How does a nanobody grip a mostly helical surface where aromatic rings and small aliphatic side chains lie among charged lysines? Burying the nonpolar patches can pay, but burying a charge without a partner is costly. This site belongs to a bacterial PIN domain-containing protein.

Target sequence: MGIPFLLDTNFFIEAYRVSYPFDVVPSFWIKVKELAEQGKIISIDKVKKELLQNKDELSDWIIDNLPEVFFKDTSSVVPNYAKLTGWVYSKSGQYSQPAISEFLDADEADAWLIAYGMTYGNQIVTHETSNPNSRKRVMLPDAANPFDVTCIKTIDLFRALAVKI

Starting nanobody: QVQLQESGGGLVQAGGSLRLSCTYSGQDFGDYLFGWFRQAPGKERETVATIVSEEPDEQYADAVKGRFTISRDNAKDTVYLEMNSLKPEDTAVYYCASIQFTESGPVSPNWGQGTQVTVSS

In silico complex, binder last:
Amino acid sequence: MGIPFLLDTNFFIEAYRVSYPFDVVPSFWIKVKELAEQGKIISIDKVKKELLQNKDELSDWIIDNLPEVFFKDTSSVVPNYAKLTGWVYSKSGQYSQPAISEFLDADEADAWLIAYGMTYGNQIVTHETSNPNSRKRVMLPDAANPFDVTCIKTIDLFRALAVKI
Amino acid sequence: QVQLQESGGGLVQAGGSLRLSCTYSGQDFGDYLFGWFRQAPGKERETVATIVSEEPDEQYADAVKGRFTISRDNAKDTVYLEMNSLKPEDTAVYYCASIQFTESGPVSPNWGQGTQVTVSS
């Protein structure tokens, strides 16, 4: 009985726009649907909101193919979201105020994903790369690290789940 | 609505100590972040320390780590900042603030009126 992997917004967007377009690699999307139906991957309500704002072929696929339970409610993670807020404020010597404000924008999913991983122990699947010296943006892996929330790439997810597409 | 009142500021020689207090009222403890922030003349307001809930979850700006301690006393509805080994660079107006969190994210901070801390050489 494994803890499901938690997918960020860019998992879907990068796959759709770059690595696995529907017209070239439809098998990727078949596998994503299978893993979601098996409960091996999940995401959160804030990621759903970001994905559906684009109103494109990807947003249609999300609506048509992923079970409702795939996108988890985040009301239970608010205490950990508050801890993450305290952490990023403590980094005001490194990060600019706009970077902090952007990371803590309630419509941005990254902080909610980290708070979810803090609460339930999920590893986050993201293409974001650590940049611990950044001033202008708080990178998801850098904010996750102090809370022992692990970030992995799509390829690592597939290896962990023994997925072949 | 949370009401915040700072006290304990003053003039102190370098190397000295002060304790700031922030009393709060108007809300249950809840999902709140409390913090101490400071603003020196001509500078932007910056974080000093934050605390969330009763569990160990304090965060400190690098400039004050090891010298300052944030704490709370729920019986007195008070958040404290113990400031030790004070330096002239710590001279600022110190503000207490609270942030409530909901499932829609943080609500705008409530700020106290500030208390002056002056560290002389």

All structures and changes in binding described here are predictions, not measurements. Numbering is sequential along each chain, with no antibody scheme. Mutations are always in the binder, whose three binding loops are CDR1 to CDR3, and each design is compared with the parent sequence, the best so far.

## Design 1

Q: What follows from mutating phenylalanine 101 to methionine and threonine 102 to phenylalanine? In CDR3, Phe101 rests on target Tyr81, Ala82 and Thr85, while Thr102 grazes target Val78 and Trp112.

A: The design scores far below the parent sequence. The binder shifts, Met101 loses target Tyr81, and Phe102 meets it instead. The new ring may be a poor substitute for the old one.

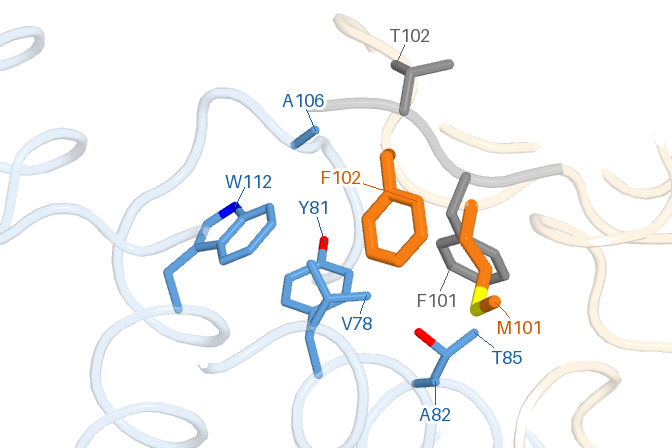
Phenylalanine 101 to methionine and threonine 102 to phenylalanine near target Tyr81 and Trp112, with the old binder overlaid on the new pose (old side chains gray, new orange, target blue). These views use one predicted model apiece and draw its polar contacts as dashes; the text counts only contacts that most of the models share.

## Design 2

Q: How do phenylalanine 29 to aspartate and glutamate 103 to alanine fare? Phe29 has no lasting target contact. Glu103 touches target Ser75, hydrogen-bonds through its backbone to target Lys46, and lies near target Asp73.

A: They are computed to be favorable, and this becomes the parent sequence. Ala103 keeps both contacts while shedding a charge that probably repels Asp73. Asp29 also stays clear of the target, though it could contribute indirectly.

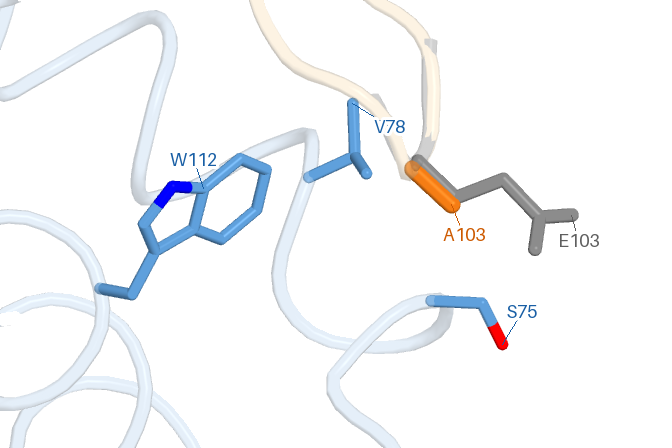
Glutamate 103 to alanine, with target Ser75, Val78 and Trp112.

## Design 3

Q: What about leucine 33 to glutamate with valine 52 to isoleucine? Leu33 in CDR1 lies against target Thr85, and Val52 in CDR2 against target Ala82 and Lys83.

A: By the model, binding is far less likely. No reliable complex emerges, so new contacts cannot be read. Burying glutamate's charge is one plausible cost.

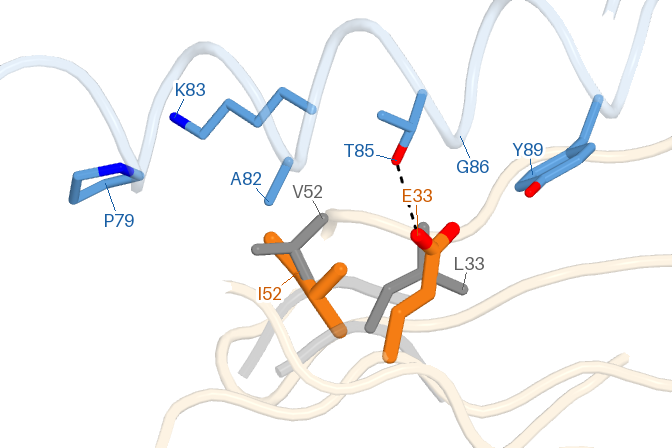
Leucine 33 to glutamate and valine 52 to isoleucine, with target Ala82, Lys83 and Thr85.

## Design 4

Q: Next are leucine 33 to glutamine and glutamine 59 to leucine. Leu33 contacts target Thr85, and Gln59 covers target Gly86 and Trp87. What is predicted?

A: The pair is expected to hurt badly, and the binder's placement becomes uncertain. Glutamine is neutral, so charge alone would not explain a need for Leu33, though Leu59 may share the blame.

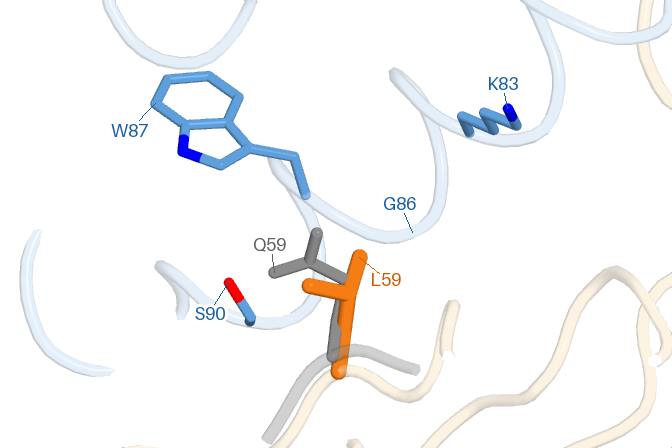
Glutamine 59 to leucine, with target Gly86, Trp87 and Ser90.

## Design 5

Q: How does the model treat leucine 33 to phenylalanine and threonine 102 to isoleucine? Leu33 meets target Thr85, while Thr102 skims target Val78 and Trp112.

A: This design is far inferior by the score and has no dependable pose. Both replacements are nonpolar, so their size or shape may be the obstacle.

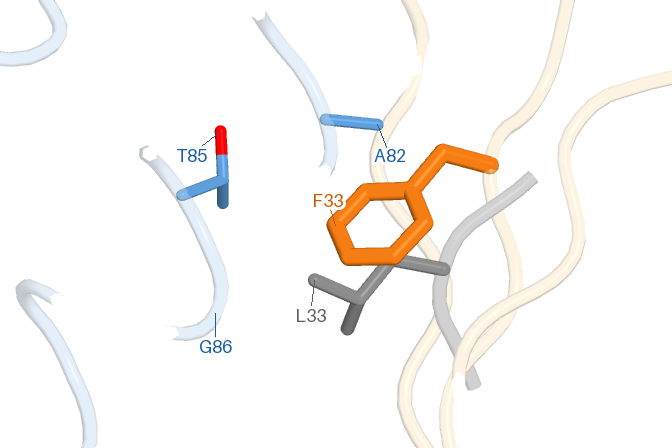
Leucine 33 to phenylalanine, with target Ala82, Thr85 and Gly86.

## Design 6

Q: What comes of glutamate 55 to aspartate and alanine 103 to proline? Glu55 forms a salt bridge with target Lys83. Ala103 touches target Ser75 and bonds to target Lys46.

A: The score is essentially level, and the parent sequence stays. Asp55 keeps the salt bridge, while Pro103 keeps the backbone bond and adds target Val78. Preserving the same chemistry probably explains the tie.

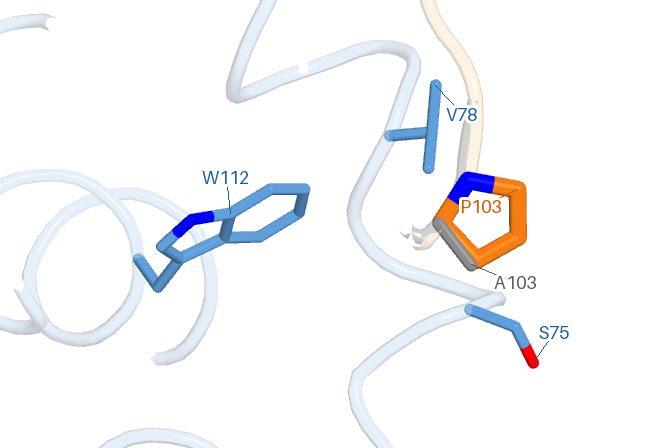
Alanine 103 to proline, with target Ser75, Val78 and Trp112.

## Design 7

Q: Where do isoleucine 99 to leucine and phenylalanine 101 to tyrosine lead? Ile99 leans on target Tyr89, and Phe101 on target Tyr81, Ala82 and Thr85.

A: The design scores far below the parent sequence. Both positions keep their partners, and Tyr101 gains a hydrogen bond to Thr85. However, binder Leu33 loses Thr85 and binder Pro106 loses Tyr81, suggesting that the changes disturb neighboring packing.

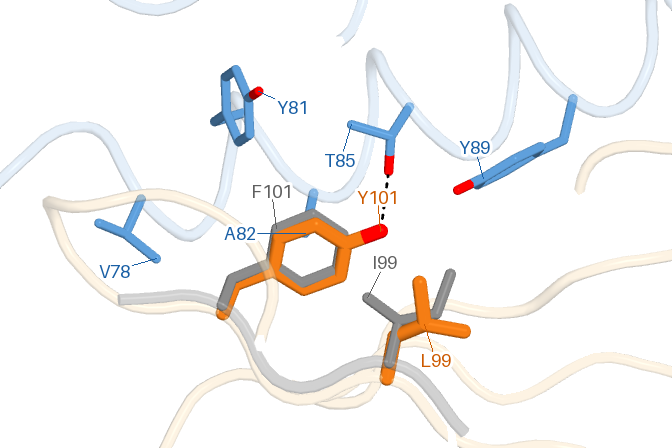
Isoleucine 99 to leucine and phenylalanine 101 to tyrosine, with target Tyr81, Thr85 and Tyr89.

## Design 8

Q: What is the effect of glutamate 54 to arginine and glycine 105 to phenylalanine? Glu54 brushes target Pro79, and Gly105 brushes target Ala106 and Trp112.

A: The effect is computed to be unfavorable. Arg54 settles on Pro79, and Phe105 on target Tyr81, Ala106 and Trp112, so contacts alone do not explain it. The loop may need glycine's flexibility, or arginine may suit this lysine-bearing surface poorly.

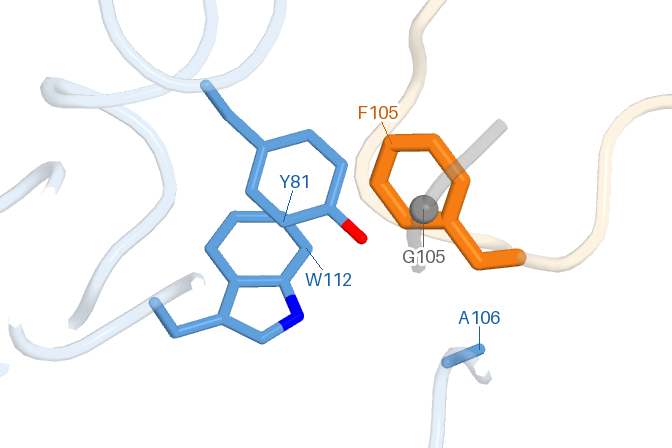
Glycine 105 to phenylalanine, with target Tyr81, Ala106 and Trp112.

## Design 9

Q: Asp31 sits against target Val78 and Pro79, and Val52 against target Ala82 and Lys83. What happens with aspartate 31 to serine and valine 52 to leucine?

A: The model makes this design less likely to bind. Leu52 keeps its partners, but Ser31 has no steady contact, and binder Ala103 loses its bond to target Lys46. Serine may be too small to cover the patch.

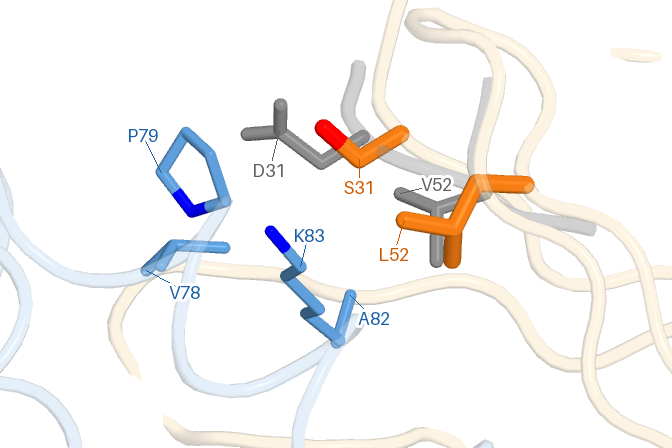
Aspartate 31 to serine and valine 52 to leucine, with target Val78, Pro79, Ala82 and Lys83.

## Design 10

Q: How do aspartate 31 to leucine and glutamate 55 to tryptophan compare? Asp31 touches target Val78 and Pro79, and Glu55 pairs with target Lys83.

A: They are inferior by the score. Leu31 extends to target Ala82, but Trp55 touches Lys83 without a salt bridge, and binder Val52 loses that lysine. Those losses may outweigh any gain at position 31.

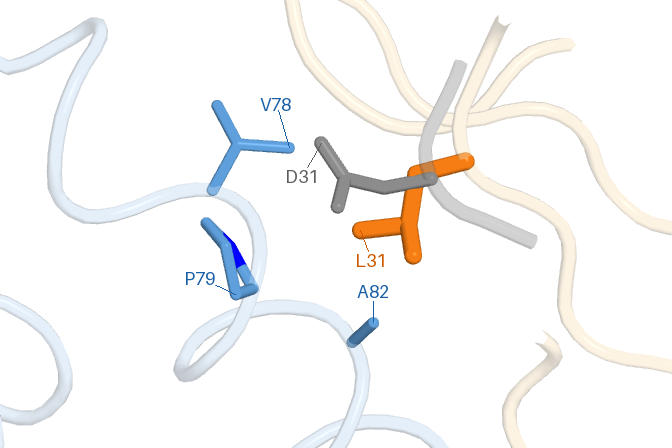
Aspartate 31 to leucine, with target Val78, Pro79 and Ala82.

## Design 11

Q: What results from leucine 33 to histidine and threonine 102 to phenylalanine? Leu33 adjoins target Thr85, and Thr102 only just reaches target Val78 and Trp112.

A: The pair is computed to be strongly unfavorable, with no trustworthy pose. Every Leu33 replacement has now ended this way, which points to a need for leucine's shape, although each comes with a second mutation.

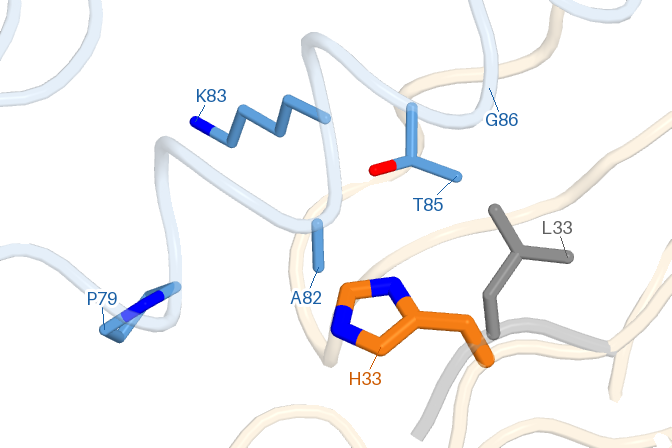
Leucine 33 to histidine, overlaid on the parent sequence's pose, with target Ala82, Thr85 and Gly86.

## Design 12

Q: What do aspartate 31 to isoleucine and proline 56 to aspartate do? Asp31 rests on target Val78 and Pro79, while Pro56 has no regular partner.

A: The design scores above the parent sequence and replaces it. Ile31 covers the same nonpolar pair, which probably suits it better than a carboxylate. Asp56 makes no steady contact, but its share cannot be separated.

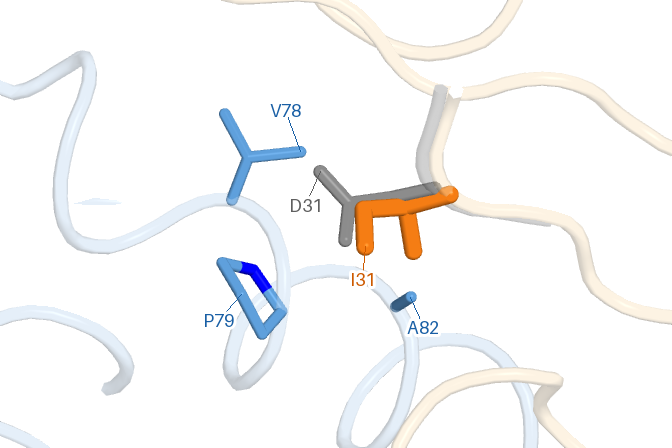
Aspartate 31 to isoleucine, with target Val78, Pro79 and Ala82.

## Design 13

Q: How does the score respond to aspartate 57 to tryptophan and alanine 103 to lysine? Asp57 touches target Lys83, and Ala103 meets target Ser75 and Lys46.

A: It hardly moves, and the parent sequence is kept. Trp57 adds target Phe147 and binder Gln59 gains a hydrogen bond to target Ser90, while Lys103 loses the bond to Lys46. Gains and losses may cancel.

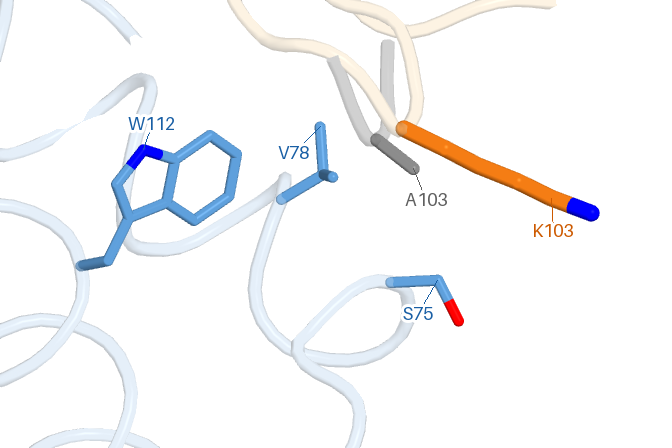
Alanine 103 to lysine, with target Ser75, Val78 and Trp112.

## Design 14

Q: Ala103 contacts target Ser75 and Lys46, and Gly105 skims target Ala106 and Trp112. What of alanine 103 to glutamine with glycine 105 to tyrosine?

A: These mutations are expected to hurt. Gln103 trades Lys46 for hydrogen bonds to target Asp45 and Thr74, and reaches Trp112. Tyr105 only grazes Ala106, and binder Pro106 loses target Tyr81, hinting that CDR3 sits less well.

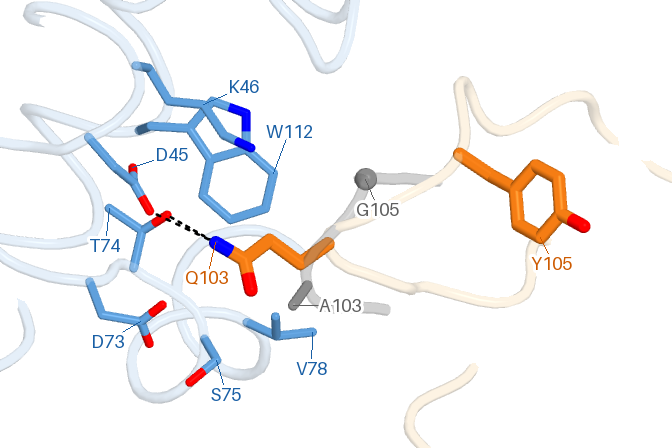
Alanine 103 to glutamine and glycine 105 to tyrosine, with target Asp45, Lys46, Thr74 and Trp112.

## Design 15

Q: What is predicted for threonine 50 to lysine and serine 104 to asparagine? Thr50 lightly touches target Gly86, as Ser104 does target Ala106 and Trp112.

A: Binding is much less likely by the model, which cannot place the binder with confidence. A long, charged lysine may not fit against the target helix, though Asn104 could also matter.

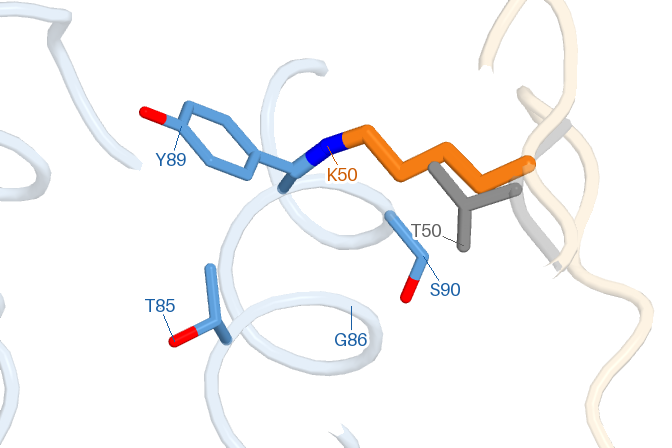
Threonine 50 to lysine, with target Thr85, Gly86 and Tyr89.

## Design 16

Q: How do isoleucine 99 to leucine and glycine 105 to leucine perform? Ile99 lies on target Tyr89, and Gly105 brushes target Ala106 and Trp112.

A: The design scores below the parent sequence. Leu99 keeps Tyr89, Leu105 makes little contact, and binder Ala103 loses its bond to target Lys46. Altered loop shape is a plausible cause.

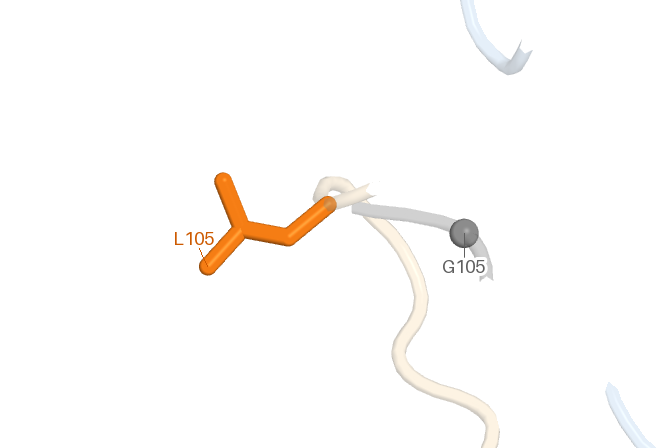
Glycine 105 to leucine, with the old binder overlaid on the new pose and no target residue near enough to draw.

## The overall best

Design 12 leads, scoring far above the start with a confidently predicted interface. It carries phenylalanine 29 to aspartate, aspartate 31 to isoleucine, proline 56 to aspartate and glutamate 103 to alanine.

Final nanobody: QVQLQESGGGLVQAGGSLRLSCTYSGQDDGIYLFGWFRQAPGKERETVATIVSEEDDEQYADAVKGRFTISRDNAKDTVYLEMNSLKPEDTAVYYCASIQFTASGPVSPNWGQGTQVTVSS

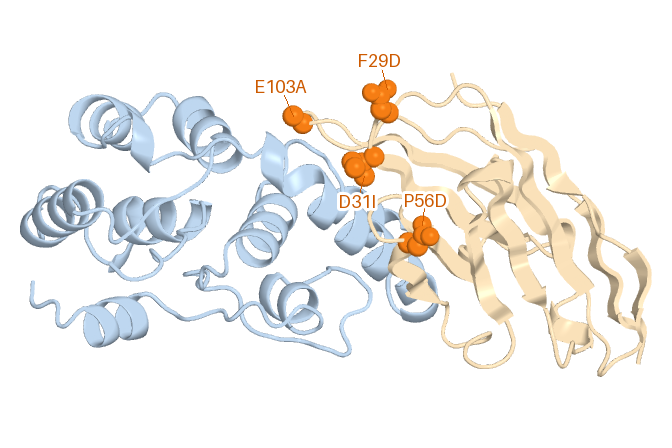
The final complex, with the target pale blue, the binder pale orange and the mutated side chains as orange spheres.

## What the target wants

Because mutations come in pairs, each preference is an inference. The predictions favor close nonpolar packing along the target helix: binder Ile31 on Val78 and Pro79, Leu33 on Thr85, Val52 on Ala82 and Lys83, Phe101 on Tyr81, Ala82 and Thr85, and Ile99 on Tyr89. Binder Thr47, Gln59 and Pro106 complete this surface.

They also favor an acid at binder position 55 to pair with target Lys83, and no acid at position 103 near target Asp73, where alanine or proline serves. They argue against replacing binder Leu33, Ile99, Phe101 or Gly105, enlarging binder Val52 or Thr102, and putting lysine at position 50. Added contacts often bring no predicted gain, so the existing fit is worth protecting.